A loop phenylalanine, flanked by a threonine and an aspartate, lies at the center of this site on the target, a RelE domain toxin from a Leptotrichia toxin-antitoxin system. The binder is a 120-residue nanobody. All structures and binding outcomes come from computed models of the complex, not from measurement.

Target sequence: MKTSYRVTYTTDVQKFIKKNKDIGLKFFKAFTELAENSNLRASTFDIVAMQGYRNVYRLRIGQYRAIFSVEKEIKVLKVMKIDSRGDVYKK

Starting nanobody: QVQLVESGGGLVQAGGSLRLSCAASGFTVSTSNVAWYRQAPGKQRELVAAIFESGRKRYADFVKGRFTISRGNAKNTVYLQMNSLSVEDTAVYYCATHLFGPSVDFRIYWGQGTQVTVSS

Numbering runs sequentially along each chain and follows no antibody scheme. Each mutant is built on and compared with the working design, the best so far, which is initially the starting nanobody.

The first mutant carries Phe52Tyr in CDR2, where the phenylalanine rests against target Phe45 and Asp46. Per the model, the replacement probably leaves recognition of the target intact, and it is not kept. Tyrosine has the same partners, while binder Arg58 loses its hydrogen bond to the target Phe45 backbone. The hydroxyl appears to add nothing in this setting.

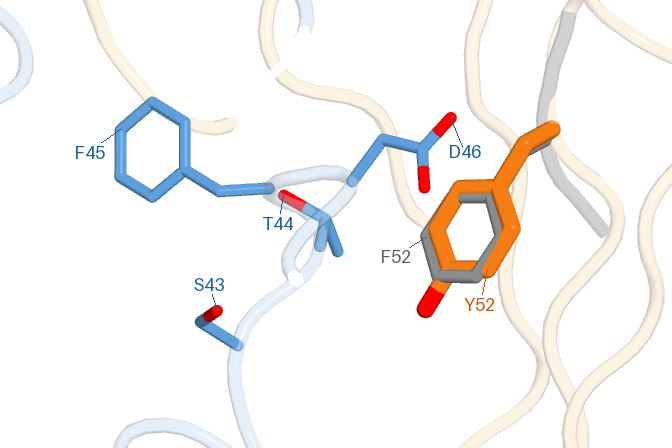
Phe52Tyr is shown with the old side chain gray, the new one orange, and target Ser43, Thr44, Phe45 and Asp46 blue. The close-ups each come from a single predicted structure, whose polar contacts are dashed; the text goes by what most predictions agree on, which may be fewer bonds.

Ser54Tyr enlarges a CDR2 residue that only grazes target Asp46 and Arg60. Computationally, this mutant binds comparably to the working design, so serine stays. The tyrosine lies against target Arg60 and Gly62 and hydrogen-bonds to the Gly62 backbone, but these peripheral contacts seem to be worth little.

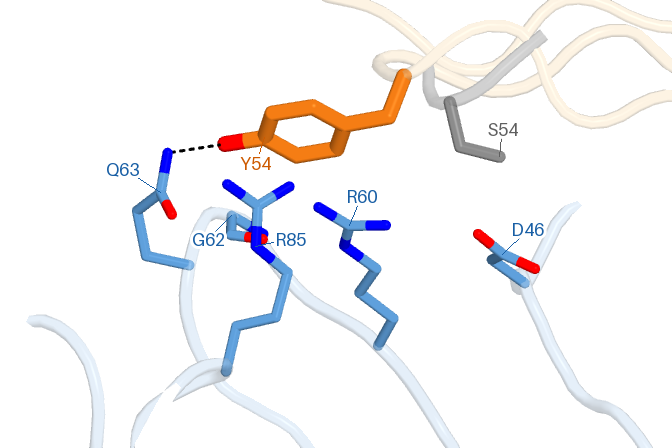
Ser54Tyr is shown with target Asp46, Arg60 and Gly62.

Phe52Tyr/His98Ile pairs the earlier tyrosine with replacement of a CDR3 histidine that hydrogen-bonds to target Glu33 and Thr44 and contacts Glu33 and Phe45. The predicted complex is likely tighter, and this mutant becomes the working design. The binder shifts: its Ile98 sits against target Thr44 and Phe45, and its Tyr52 hydrogen-bonds to the target Ser43 backbone in place of binder Arg58. Framework Tyr37 trades target Ala42 for Leu40 and Ser43. Since Phe52Tyr alone is neutral, the gain plausibly requires isoleucine, whose nonpolar side chain suits the target ring and may let the tyrosine engage.

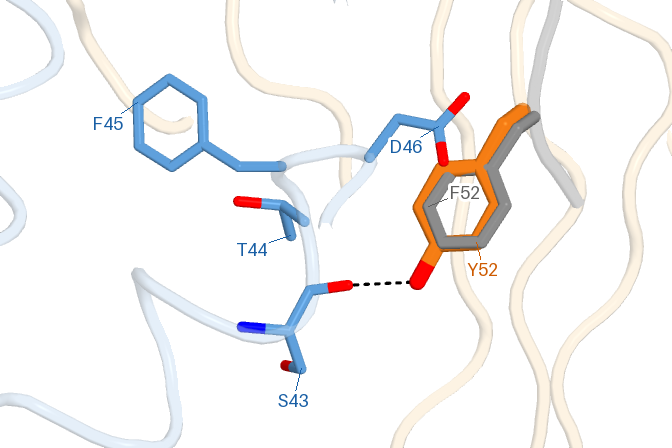
Phe52Tyr in the double mutant is shown with target Ser43 through Asp46.

Asn33Ser shortens a CDR1 side chain that hydrogen-bonds to the target Thr44 backbone. Grafting it onto the working design is predicted to loosen the grip greatly. No reliable binding geometry emerges, perhaps because serine cannot reach that backbone.

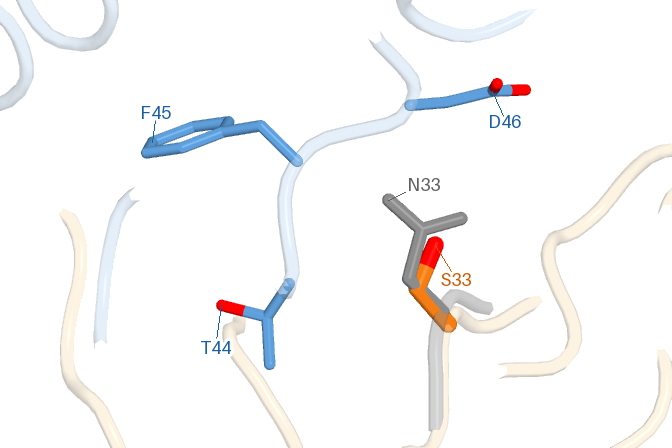
Asn33Ser is shown with target Thr44, Phe45 and Asp46.

Tyr52Thr replaces the side chain that covers target Phe45 and Asp46 and bonds to the Ser43 backbone. Versus the working design, this mutant is expected to bind far worse. Its placement is uncertain, but threonine is probably too small to supply either interaction.

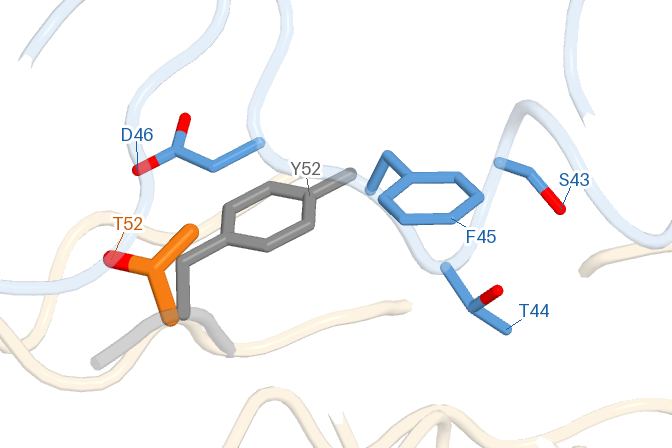
Tyr52Thr is overlaid on the earlier design's pose, beside target Ser43 through Asp46.

Ile108Leu moves the branch point of a CDR3 side chain that touches target Arg41. The computed effect on binding is favorable, and the replacement is carried forward. Leucine reaches target Thr44 as well as Arg41, while binder Tyr37 gains a hydrogen bond to that threonine and binder Arg58 meets target Ser43. The isomers are equal in size, so shape probably explains the gain.

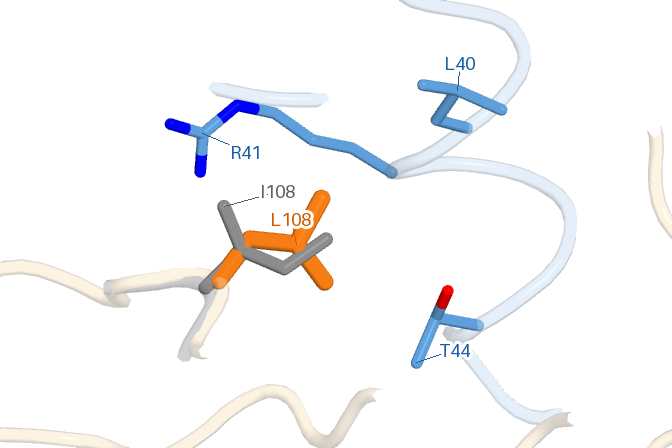
Ile108Leu is shown with target Leu40, Arg41 and Thr44.

Glu53Gln neutralizes a CDR2 residue in marginal contact with target Gly62. Per the model, it probably impairs recognition severely. The binder finds no dependable position, a result that so slight a contact does not explain.

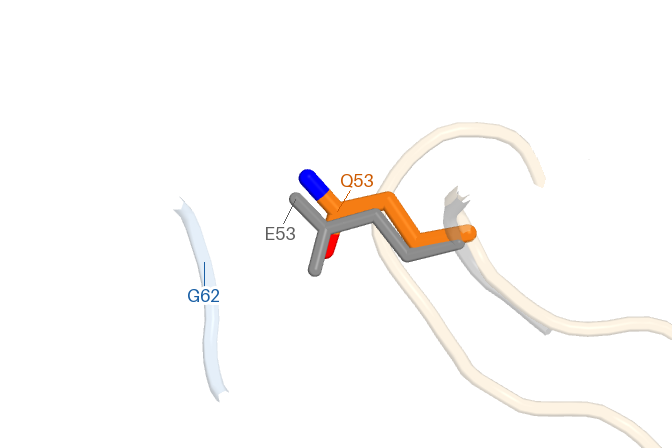
Glu53Gln is overlaid on the earlier design's pose, near target Gly62.

Ile98Trp puts an indole where isoleucine now touches target Arg41, Thr44 and Phe45. Computationally, this mutant binds much less favorably than the working design. Tryptophan contacts target Glu33, Thr44 and Phe45 and hydrogen-bonds to Thr44, but binder Tyr37 loses its own bond to that threonine. Binder Arg56 and Arg58 also lose contact with target Val48 and Ser43, respectively, suggesting that the added bulk disturbs the surrounding fit.

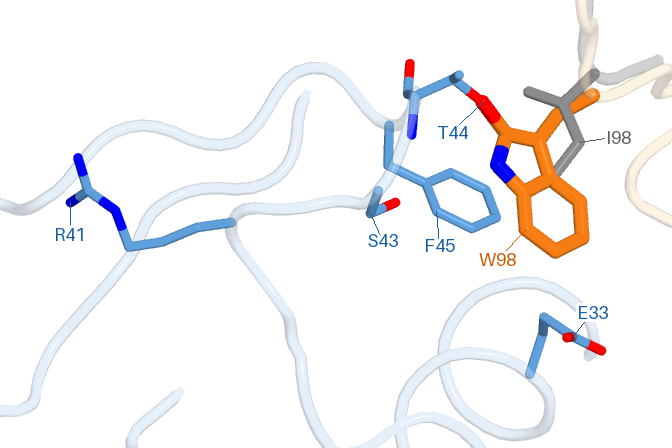
Ile98Trp is shown with target Glu33, Arg41, Thr44 and Phe45.

Asn33Pro/Tyr52Asp changes the residues that bond to the backbone of target Thr44 and Ser43. The modelled complex is likely far looser than with the working design, and its arrangement is unresolved. Proline cannot donate a hydrogen bond, and aspartate may repel target Asp46; either could be responsible.

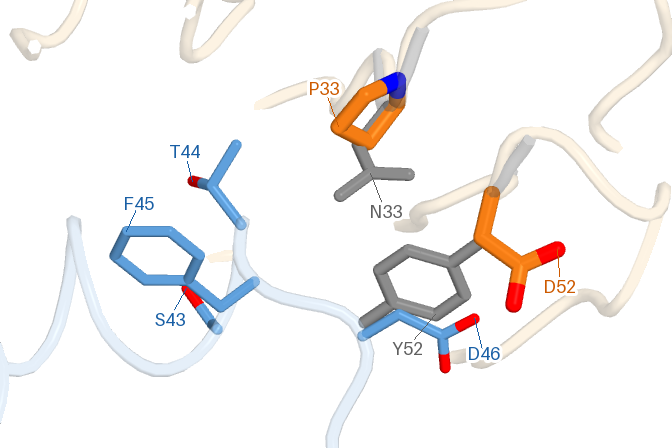
Asn33Pro/Tyr52Asp is overlaid on the earlier design's pose, beside target Ser43 through Asp46.

Ile98Leu/Arg107Thr alters the isoleucine lying against target Arg41, Thr44 and Phe45, along with a CDR3 arginine that brushes target Arg41. Grafting the pair onto the working design sharply loosens its predicted grip. With no trustworthy structure, and neither replacement tested alone, altered shape cannot be separated from lost charge.

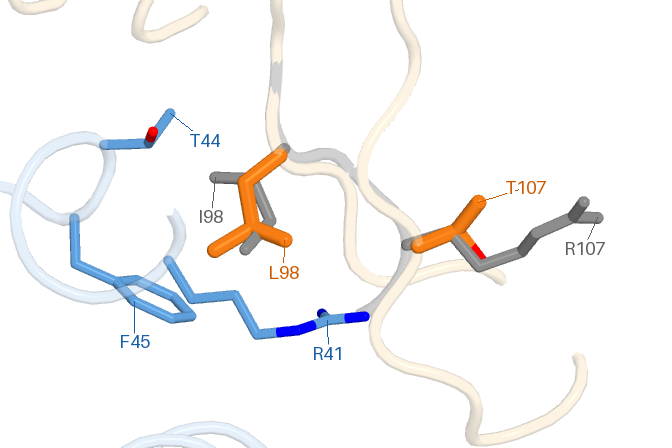
Ile98Leu/Arg107Thr is overlaid on the earlier design's pose, with target Arg41, Thr44 and Phe45.

Ile98Phe/Asp105Gln changes the same isoleucine and a CDR3 aspartate that forms a salt bridge with target Lys29 while lying near the like-charged target Glu33. Versus the working design, this mutant is predicted to bind far worse. Binder Phe98 touches only target Phe45, the glutamine has no lasting partner, and binder Tyr37 leaves target Leu40 and Ser43 for Ala42. A poorly fitting ring would agree with the tryptophan result, although neither replacement is isolated.

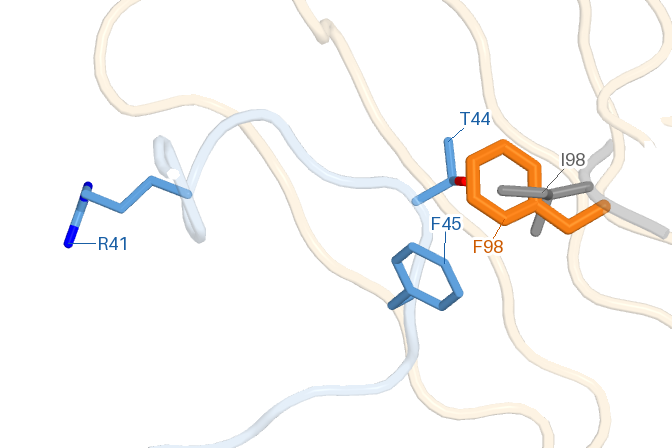
Ile98Phe is shown with target Arg41, Thr44 and Phe45.

Tyr52Phe removes the hydroxyl that bonds to the target Ser43 backbone. The computed effect on binding is strongly unfavorable. The ring keeps target Asp46 but loses Phe45, and binder Leu108 parts from target Thr44. Because the two aromatic residues perform alike in the starting nanobody, the hydroxyl's value seems to depend on the shifted pose.

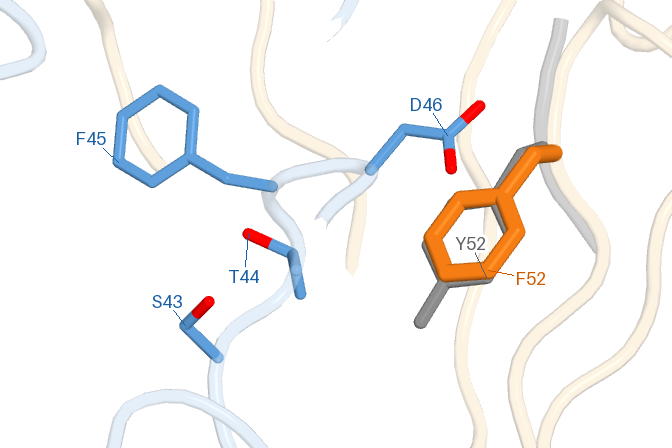
Tyr52Phe is shown with target Ser43, Thr44, Phe45 and Asp46.

Tyr52Thr recurs, now alongside binder Leu108, replacing the tyrosine that engages target Ser43, Phe45 and Asp46. Per the model, it probably impairs recognition greatly. Again no credible pose results, consistent with a need for the long aromatic side chain.

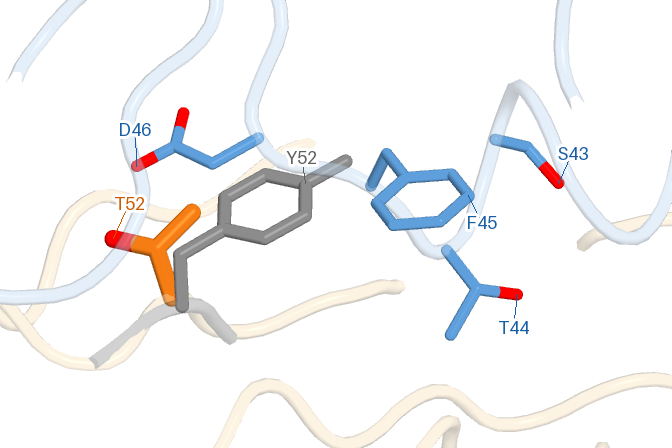
Tyr52Thr is overlaid on the earlier design's pose, with target Ser43, Phe45 and Asp46.

Phe106Leu shrinks a CDR3 residue nestled among target Lys26, Lys29, Ala30 and Phe45. Computationally, this mutant binds far less favorably than the working design. Leucine touches target Glu33 and Phe45 but gives up the other partners, and binder Phe100 loses target Leu25 and Lys29. Contacts gained elsewhere do not compensate, suggesting that the full ring is needed to span the target's helix and loop.

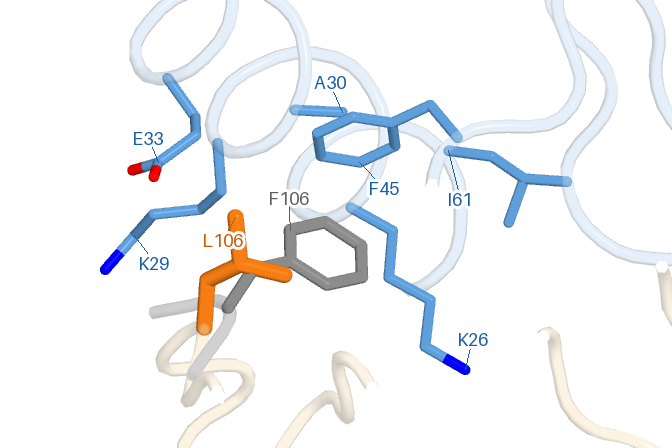
Phe106Leu is shown with target Lys26, Lys29, Ala30, Glu33 and Phe45.

Asp105Gly removes the carboxylate that pairs with target Lys29 and sits close to target Glu33. The predicted complex is likely tighter, and glycine joins the working design. It scarcely contacts the lysine, and binder Val104 loses target Leu25, so added packing is not the explanation. Relief of charge repulsion may outweigh the lost salt bridge, or glycine may let CDR3 settle with less strain.

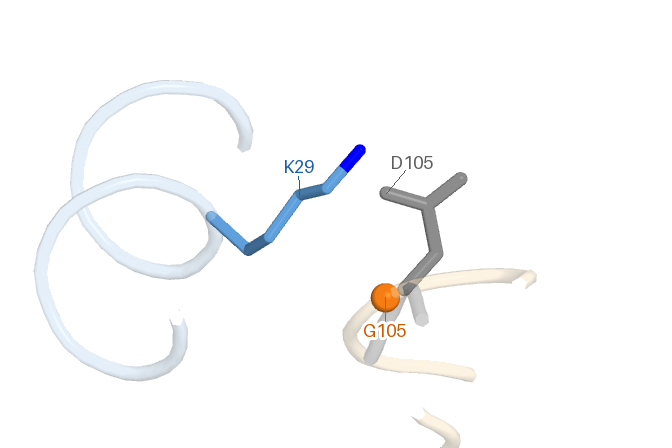
Asp105Gly is shown with target Lys29.

Arg56Met/Phe106Leu combines the earlier leucine with replacement of a CDR2 arginine that forms a salt bridge with target Asp46, bonds to the Ile47 backbone and leans on Val48. Grafting both onto the working design is expected to loosen its grip greatly. No convincing complex forms in the model. Methionine lacks the arginine's polar chemistry, but Phe106Leu is already damaging alone, so the methionine's share is unknown.

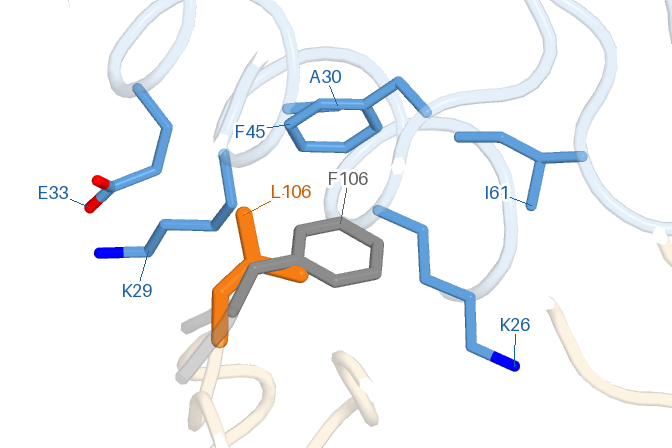
Phe106Leu in the double mutant is shown with target Lys26, Lys29, Ala30 and Phe45.

Ala50Phe enlarges a CDR2 residue that lightly touches target Ser43. Versus the working design, this mutant is predicted to bind far worse. It cannot be placed with confidence, possibly because there is no room for a ring so close to the target.

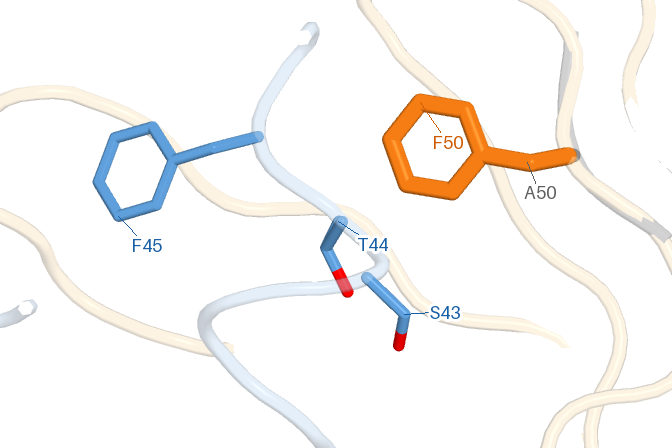
Ala50Phe is overlaid on the earlier design's pose, beside target Ser43, Thr44 and Phe45.

Phe100Gln puts an amide in place of a CDR3 ring lying along target Leu25, Lys26 and Lys29. The computed effect on binding is strongly unfavorable. Glutamine retains only target Lys26, and its polar tip is probably a poor match for the leucine and the hydrocarbon stems of the lysines.

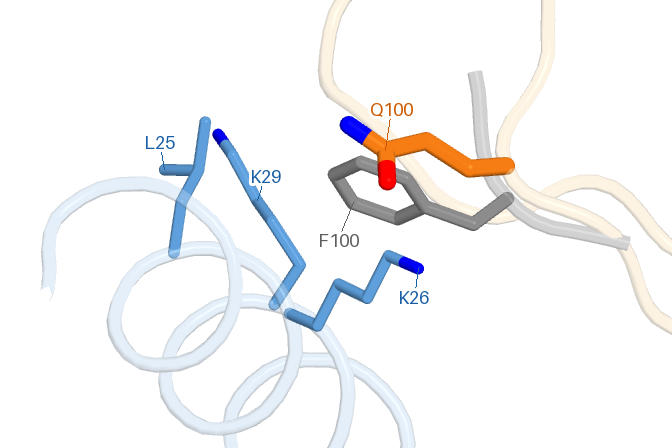
Phe100Gln is shown with target Leu25, Lys26 and Lys29.

The best design overall carries Phe52Tyr/His98Ile/Asp105Gly/Ile108Leu. It is predicted to bind far better than the starting nanobody, and its interface is modelled with confidence.

Final nanobody: QVQLVESGGGLVQAGGSLRLSCAASGFTVSTSNVAWYRQAPGKQRELVAAIYESGRKRYADFVKGRFTISRGNAKNTVYLQMNSLSVEDTAVYYCATILFGPSVGFRLYWGQGTQVTVSS

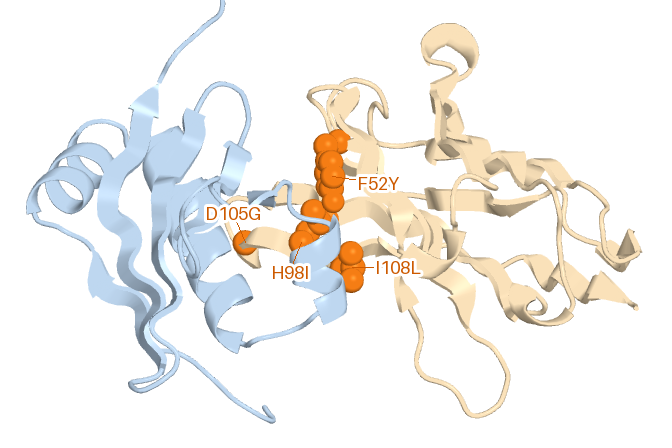
The final complex is shown with the target pale blue, the binder pale orange, and side chains that differ from the start as orange spheres.

The predictions favor a binder that surrounds target Phe45 with well-fitted nonpolar surface and hydrogen-bonds to the neighboring backbone. On the binder, that means isoleucine at 98 together with tyrosine at 52, leucine at 108 against target Thr44, and phenylalanines at 100 and 106 along the target helix bearing Lys26 and Lys29. Binder Asn33, Tyr37 and Arg56 supply polar anchors, although only Asn33 is tested alone. Glycine is preferred to aspartate at binder position 105, near target Glu33.

The predictions disfavor bulky rings at binder positions 50 and 98, loss of the rings at 52, 100 or 106, and removal of the Tyr52 hydroxyl from the shifted interface. They also argue against shortening binder Asn33 to serine and, for reasons the contacts leave open, against exchanging binder Glu53 for glutamine.